Researcher: The target is the DEP domain of the vacuolar membrane-associated protein IML1 from Yarrowia lipolytica: PKGGIRFFDRRWHWKSYPHCFIGQDFVEWLIDNYSDIDTPDEAVAYGNELMKKDFFVHVEDRHAFLDGHYFYQLKS

The starting design is a 93-residue minibinder: ESIVVELAREAMEVFAAAPDSKISRSYFFLVLSGAWYFLDPRDPSSRGLRRAIRRSFALALRYRREGRPMRELARAAIPELDAAVDEYVRLNQ

The predicted pose of the binder on its target:
Amino acid sequence: PKGGIRFFDRRWHWKSYPHCFIGQDFVEWLIDNYSDIDTPDEAVAYGNELMKKDFFVHVEDRHAFLDGHYFYQLKS
Amino acid sequence: ESIVVELAREAMEVFAAAPDSKISRSYFFLVLSGAWYFLDPRDPSSRGLRRAIRRSFALALRYRREGRPMRELARAAIPELDAAVDEYVRLNQ
């Protein structure tokens, strides 16, 4: 809904990655939602704090949280 | 139980345990965003939970505009969302 982030299924070669979000989209969300997060670098640092708590992972487990076309999945 | 139910329950627990935390709140809304797109809007059994998710986002916007403490957001949003998750589970058994 309004105020959220897009999630979608990604297929890549022979693998399916359900329920992904894009790093850039979450960076934009953080800047929009927190008055003390003003820049992409600040948002990236914050997103990496969430990732350190094991809340989401890069779909191929190759990157930290980054501002760009990087795909992440939530972890339970 | 489905992955959306497991994630929603964990996100509510995390947010309730640390209602002043930006980390807990951000995880909560990430999970709700995912749930929104997972739940088929054409499926009547998804309607209540989708409505509760929409209300959580609306409450967050309103609380921000009014300058209300974010710990009050957890208290306001979680009981309705928790009940909606339970009902979703019952409807999909």
């Amino acid at each position: 809904p309004k105020g959220g982030i897009r999630f979608f299924d990604r297929r890549w070669h022979w693998k399916s990655y359900p329920h992904c979000f894009i790093g850039q989209d979450f960076v934009e969300w953080l800047i929009d939602n927190y008055s003390d997060i003003d820049t992409p670098d600040e948002a990236v640092a914050y997103g990496n704090e969430l990732m350190k708590k094991d809340f989401f992972v890069h779909v191929e487990d190759r990157h930290a949280f980054l501002d760009g076309h990087y795909f992440y999945q939530l972890k339970s | 139980e489905s992955i959306v139910v497991e994630l929603a329950r964990e996100a509510m627990e995390v947010f309730a345990a640390a209602p002043d935390s930006k980390i807990s709140r951000s995880y909560f809304f990430l999970v709700l965003s995912g749930a929104w797109y997972f739940l088929d809007p054409r499926d009547p059994s998804s309607r209540g939970l989708r409505r509760a998710i929409r209300r959580s986002f609306a409450l967050a916007l309103r609380y921000r505009r009014e300058g209300r403490p974010m710990r009050e957001l957890a208290r306001a949003a979680i009981p309705e969302l928790d009940a909606a998750v339970d009902e979703y589970v019952r409807l999909n058994q």

What is the site like?

Modeller: The binder's second helix lies across a hydrophobic patch that includes target Phe7, Phe21, Phe26, Phe56 and Leu74, with target Tyr34, Asp36 and Tyr46 offering polar partners. Its first and third helices reach the ends of the target chain. However plausible, the structures and binding effects here are predictions, not measurements.

Researcher: What does the first swap, R54L, do?

Modeller: By the model, binding is about as likely as before. In helix 3, arginine only grazes target Pro1, whereas leucine rests against it, to no evident benefit. The start remains the parent sequence.

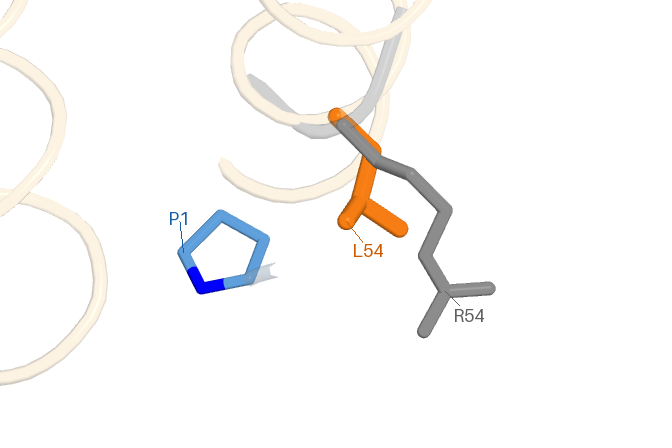
R54L beside target Pro1, with the old side chain gray, the new one orange and target residues blue. Dashes in these pictures mark polar contacts in a single prediction; the text goes by what most predictions agree on, which may be fewer bonds.

Researcher: And I23L, in helix 2?

Modeller: The predicted chance of binding hardly moves. Leucine keeps the backbone hydrogen bond to target Tyr46 and still meets target Leu50 and Lys53, trading Phe55 for Glu49. These similar hydrophobic residues seem interchangeable here, and the swap is dropped.

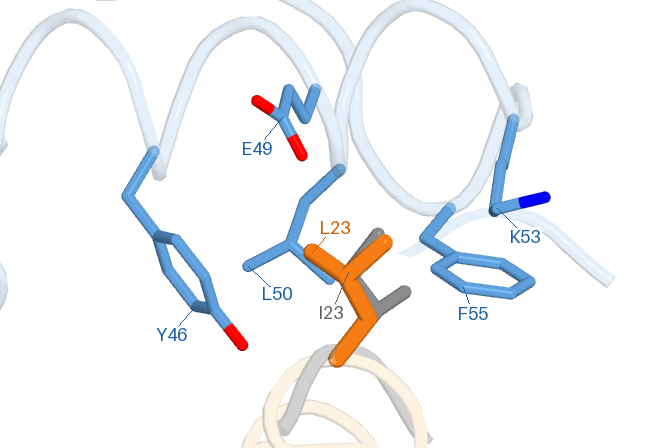
I23L with target Tyr46, Glu49, Leu50, Lys53 and Phe55.

Researcher: What about K22T, next door?

Modeller: That design is far less likely to bind, by the model. Threonine still touches target Tyr34 and Tyr46, but lysine's salt bridge to target Asp36 disappears, as do the backbone hydrogen bonds from binder positions 22 and 23 to Tyr46. This parent sequence may depend on those polar links, and it keeps Lys22.

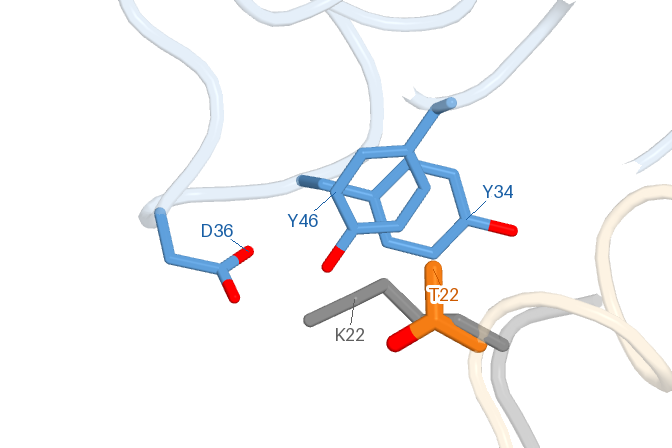
K22T with target Tyr34, Asp36 and Tyr46.

Researcher: How does L30W fare?

Modeller: The model makes binding far less likely. Binder Leu30, midway along helix 2, nestles among target Phe7, Phe21, Phe26, Phe56 and Leu74. The tryptophan variant cannot be placed reliably, so its contacts are unknown, but the large ring system is probably too bulky for that pocket. Leucine stays.

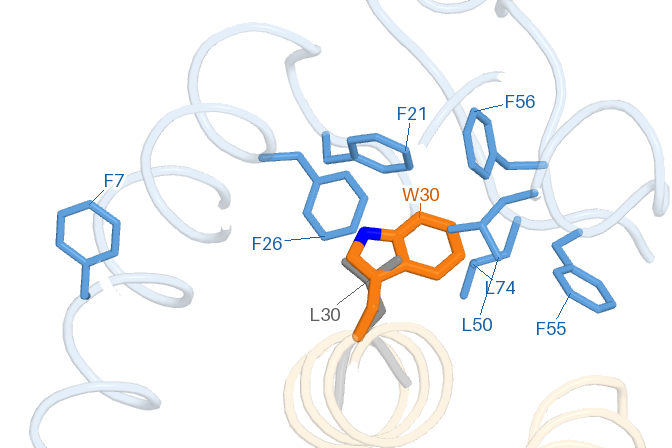
L30W with target residues including Phe7, Phe21, Phe26, Phe56 and Leu74.

Researcher: What happens with Y27V?

Modeller: It is less likely to bind, by the model, and is set aside. Either residue meets target Phe55 from helix 2, but only tyrosine hydrogen-bonds to the backbone of target Lys75. Valine's shorter reach and missing hydroxyl may both count against it.

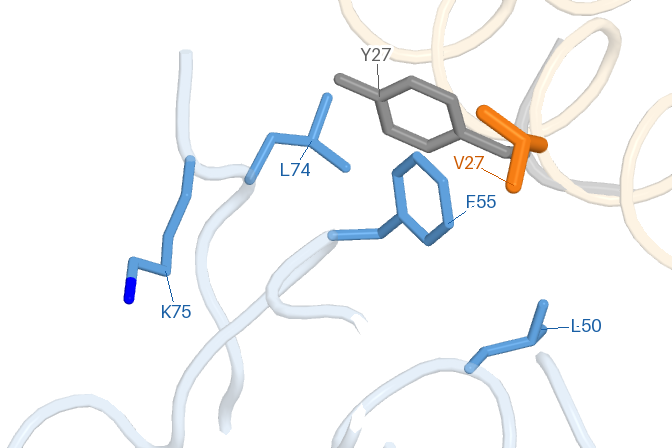
Y27V with target Leu50, Phe55, Leu74 and Lys75.

Researcher: And F38L?

Modeller: Predicted binding becomes less likely, so Phe38 stays. Both side chains lie against target His19 at the far end of helix 2. A flat ring may suit histidine better, although contacts also shift around binder Ile23, leaving the cause uncertain.

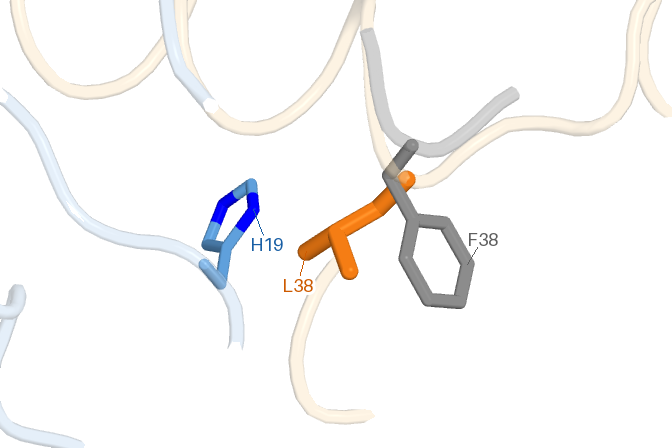
F38L beside target His19.

Researcher: The next round combines E6R, E10R and K22T. What is the result?

Modeller: This design is more likely to bind, by the model, and becomes the parent sequence. In helix 1, the glutamates scarcely reach the target's C-terminal end, whereas Arg6 hydrogen-bonds to target Ser76 and Arg10 leans on target Phe55. Binder position 22 again loses its salt bridge to target Asp36. Since K22T alone is harmful, the longer arginines plausibly compensate, but neither is tested separately.

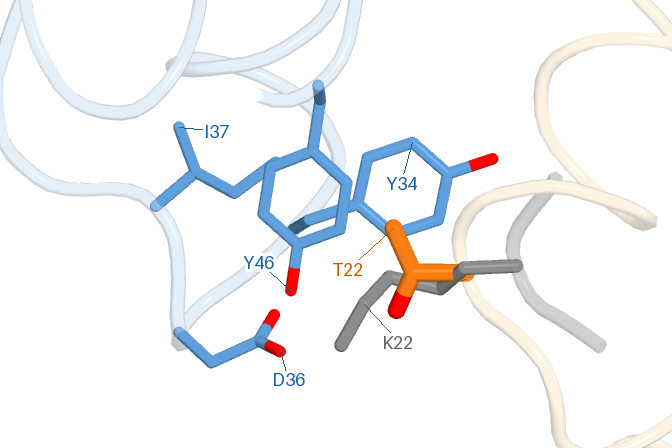
K22T, from the combined round, with target Tyr34, Asp36, Ile37 and Tyr46.

Researcher: What does T22W do from there?

Modeller: It leaves the modelled likelihood of binding about level. Tryptophan touches target Tyr34 and Tyr46, as threonine does, and adds backbone hydrogen bonds to both. Meanwhile binder Arg6 and Arg10 lose their new contacts, which may cancel the gain. Thr22 is retained.

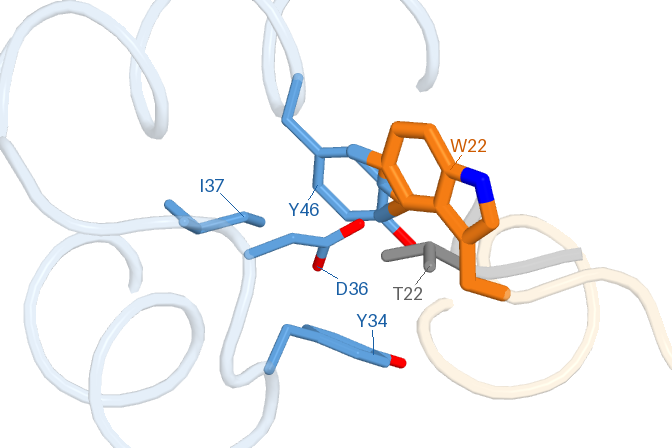
T22W with target Tyr34, Asp36, Ile37 and Tyr46.

Researcher: And I23L on this parent sequence?

Modeller: Now it is slightly more likely to bind, by the model, and is carried forward. Both residues meet target Tyr46, Glu49, Leu50 and Lys53, so their own contacts don't explain the difference. A small repositioning may contribute, as binder Thr22 comes against target Asp36 and Ile37, and binder Arg64 gains a hydrogen bond to target Asn33.

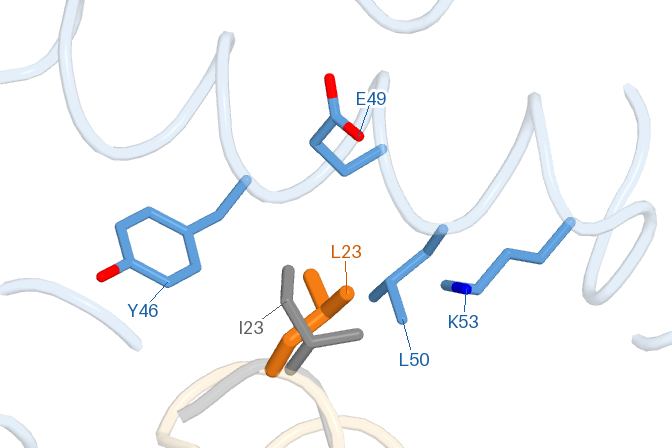
I23L with target Tyr46, Glu49, Leu50 and Lys53.

Researcher: How about F38Q?

Modeller: The model finds it about equally likely to bind, and phenylalanine is kept. Glutamine preserves the contact with target His19 and adds a hydrogen bond to it. That bond, which leucine's side chain cannot form, may make up for the missing ring.

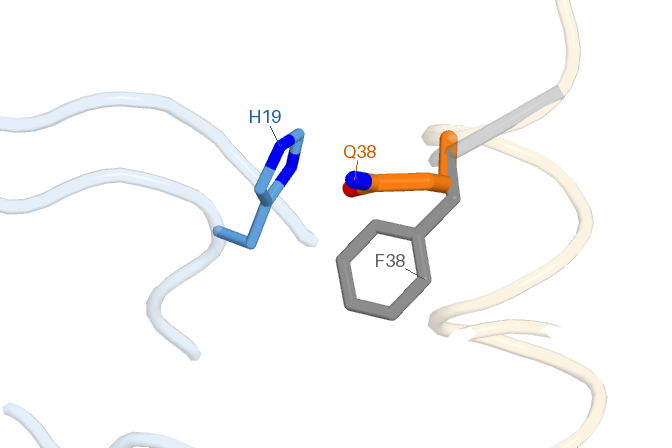
F38Q beside target His19.

Researcher: What comes of S26I?

Modeller: Binding is more likely, by the model, and the swap joins the parent sequence. Serine at this helix 2 position touches only target Tyr34, while isoleucine also reaches the target's Phe26, Leu30 and Tyr46. It probably fills a hydrophobic hollow that a small polar side chain leaves open.

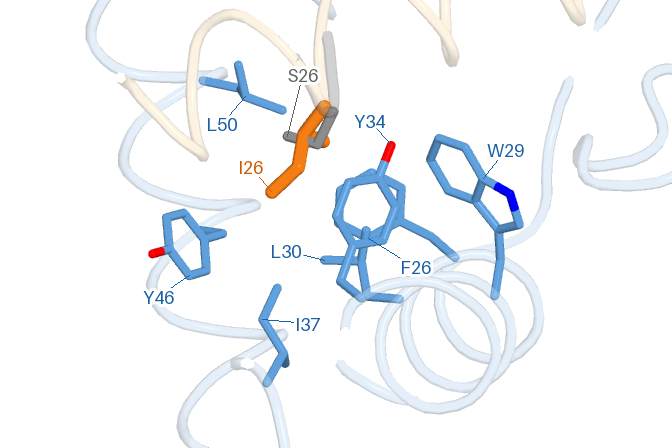
S26I with target residues including Phe26, Leu30, Tyr34 and Tyr46.

Researcher: And L23Y?

Modeller: There is no real change in the predicted chance of binding, so leucine remains. Tyrosine stays against target Tyr46 and Glu49 but gives up Leu50 and Lys53, suggesting that those contacts are dispensable at this position.

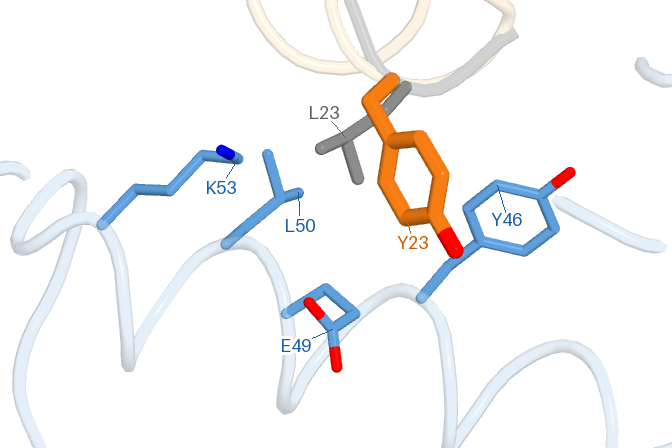
L23Y with target Tyr46, Glu49, Leu50 and Lys53.

Researcher: What about L23V?

Modeller: By the model, it too is about as likely to bind as the parent sequence, which stands. Although smaller, valine reaches the same target residues as leucine. The position appears tolerant of different sizes.

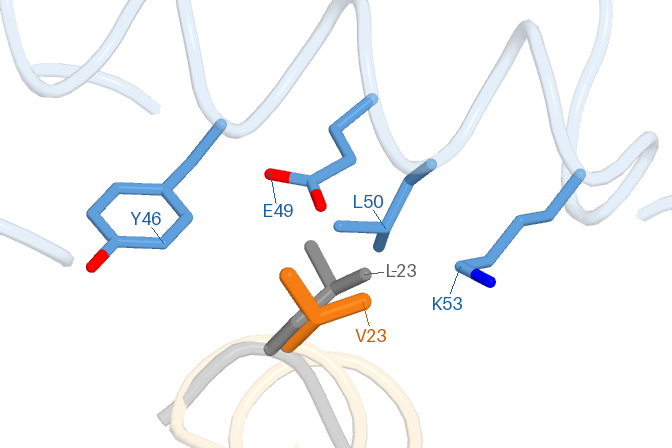
L23V with target Tyr46, Glu49, Leu50 and Lys53.

Researcher: How does L30I compare?

Modeller: Modelled binding is neither clearly more nor less likely, and the swap is not kept. Isoleucine holds leucine's pocket contacts, now including target Trp29, and adds target Ile5. Given the tryptophan result, size seems to matter more here than branching.

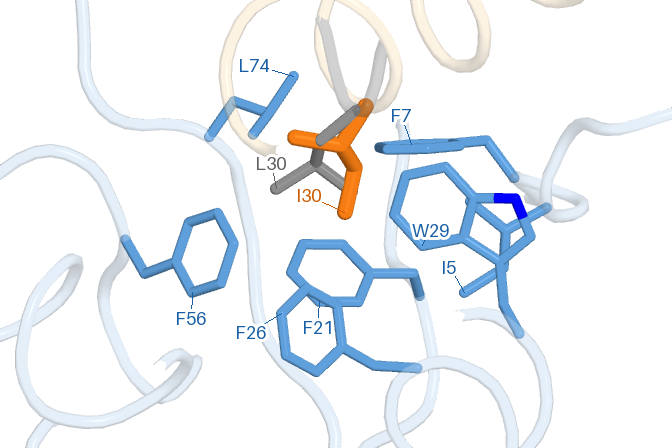
L30I with target Ile5, Phe7, Phe21, Phe26, Trp29, Phe56 and Leu74.

Researcher: And a round with L23I, R25V and Y37F together?

Modeller: That combination is less likely to bind, by the model, and is dropped. Along helix 2, Ile23 loses touch with target Glu49, Val25 meets target Tyr34 as arginine does, and Phe37 keeps tyrosine's contacts with target Arg6 and Phe7. Elsewhere, binder Arg64 loses its hydrogen bond to the backbone of target Asp32. Removing a charge and a hydroxyl may matter, but no single swap can be blamed.

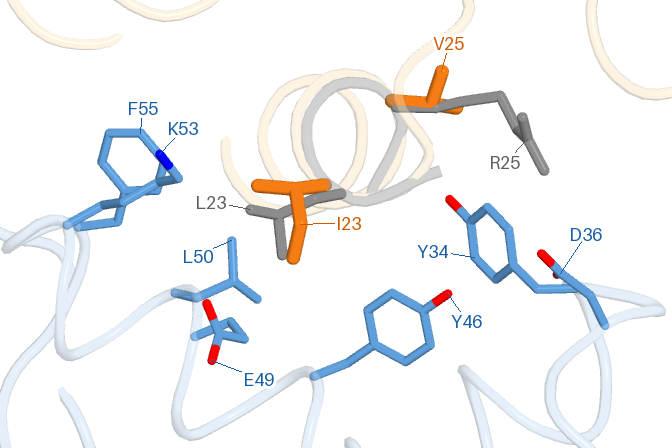
L23I and R25V with target residues including Tyr34, Asp36, Tyr46 and Glu49.

Researcher: Which design comes out best overall?

Modeller: The one carrying E6R, E10R, K22T, I23L and S26I: ESIVVRLARRAMEVFAAAPDSTLSRIYFFLVLSGAWYFLDPRDPSSRGLRRAIRRSFALALRYRREGRPMRELARAAIPELDAAVDEYVRLNQ

By the model, it is far more likely to bind than the start, and its interface is predicted with confidence.

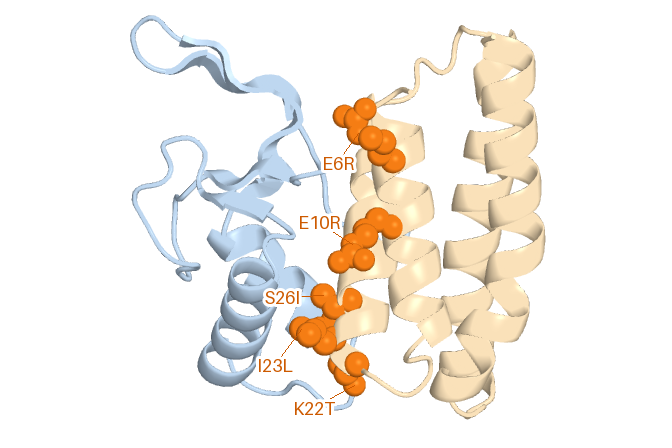
The final complex, with the target pale blue, the binder pale orange and side chains that differ from the start as orange spheres.

Researcher: So what does this target want from a binder?

Modeller: The predictions favor a largely hydrophobic face on helix 2. That means leucine or isoleucine at binder position 30 for the phenylalanine-rich pocket, and isoleucine over serine at 26, beside target Tyr34 and Tyr46. They favor tyrosine at 27 against target Phe55, and phenylalanine or glutamine at 38 against target His19, while 23 accepts several hydrophobic shapes. On helix 1, arginines at 6 and 10 are favored as part of a combination.

The predictions argue against tryptophan at binder position 30, valine at 27, leucine at 38, and L23I, R25V and Y37F together. They also disfavor trading binder Lys22, with its salt bridge to target Asp36, for threonine without the accompanying arginines.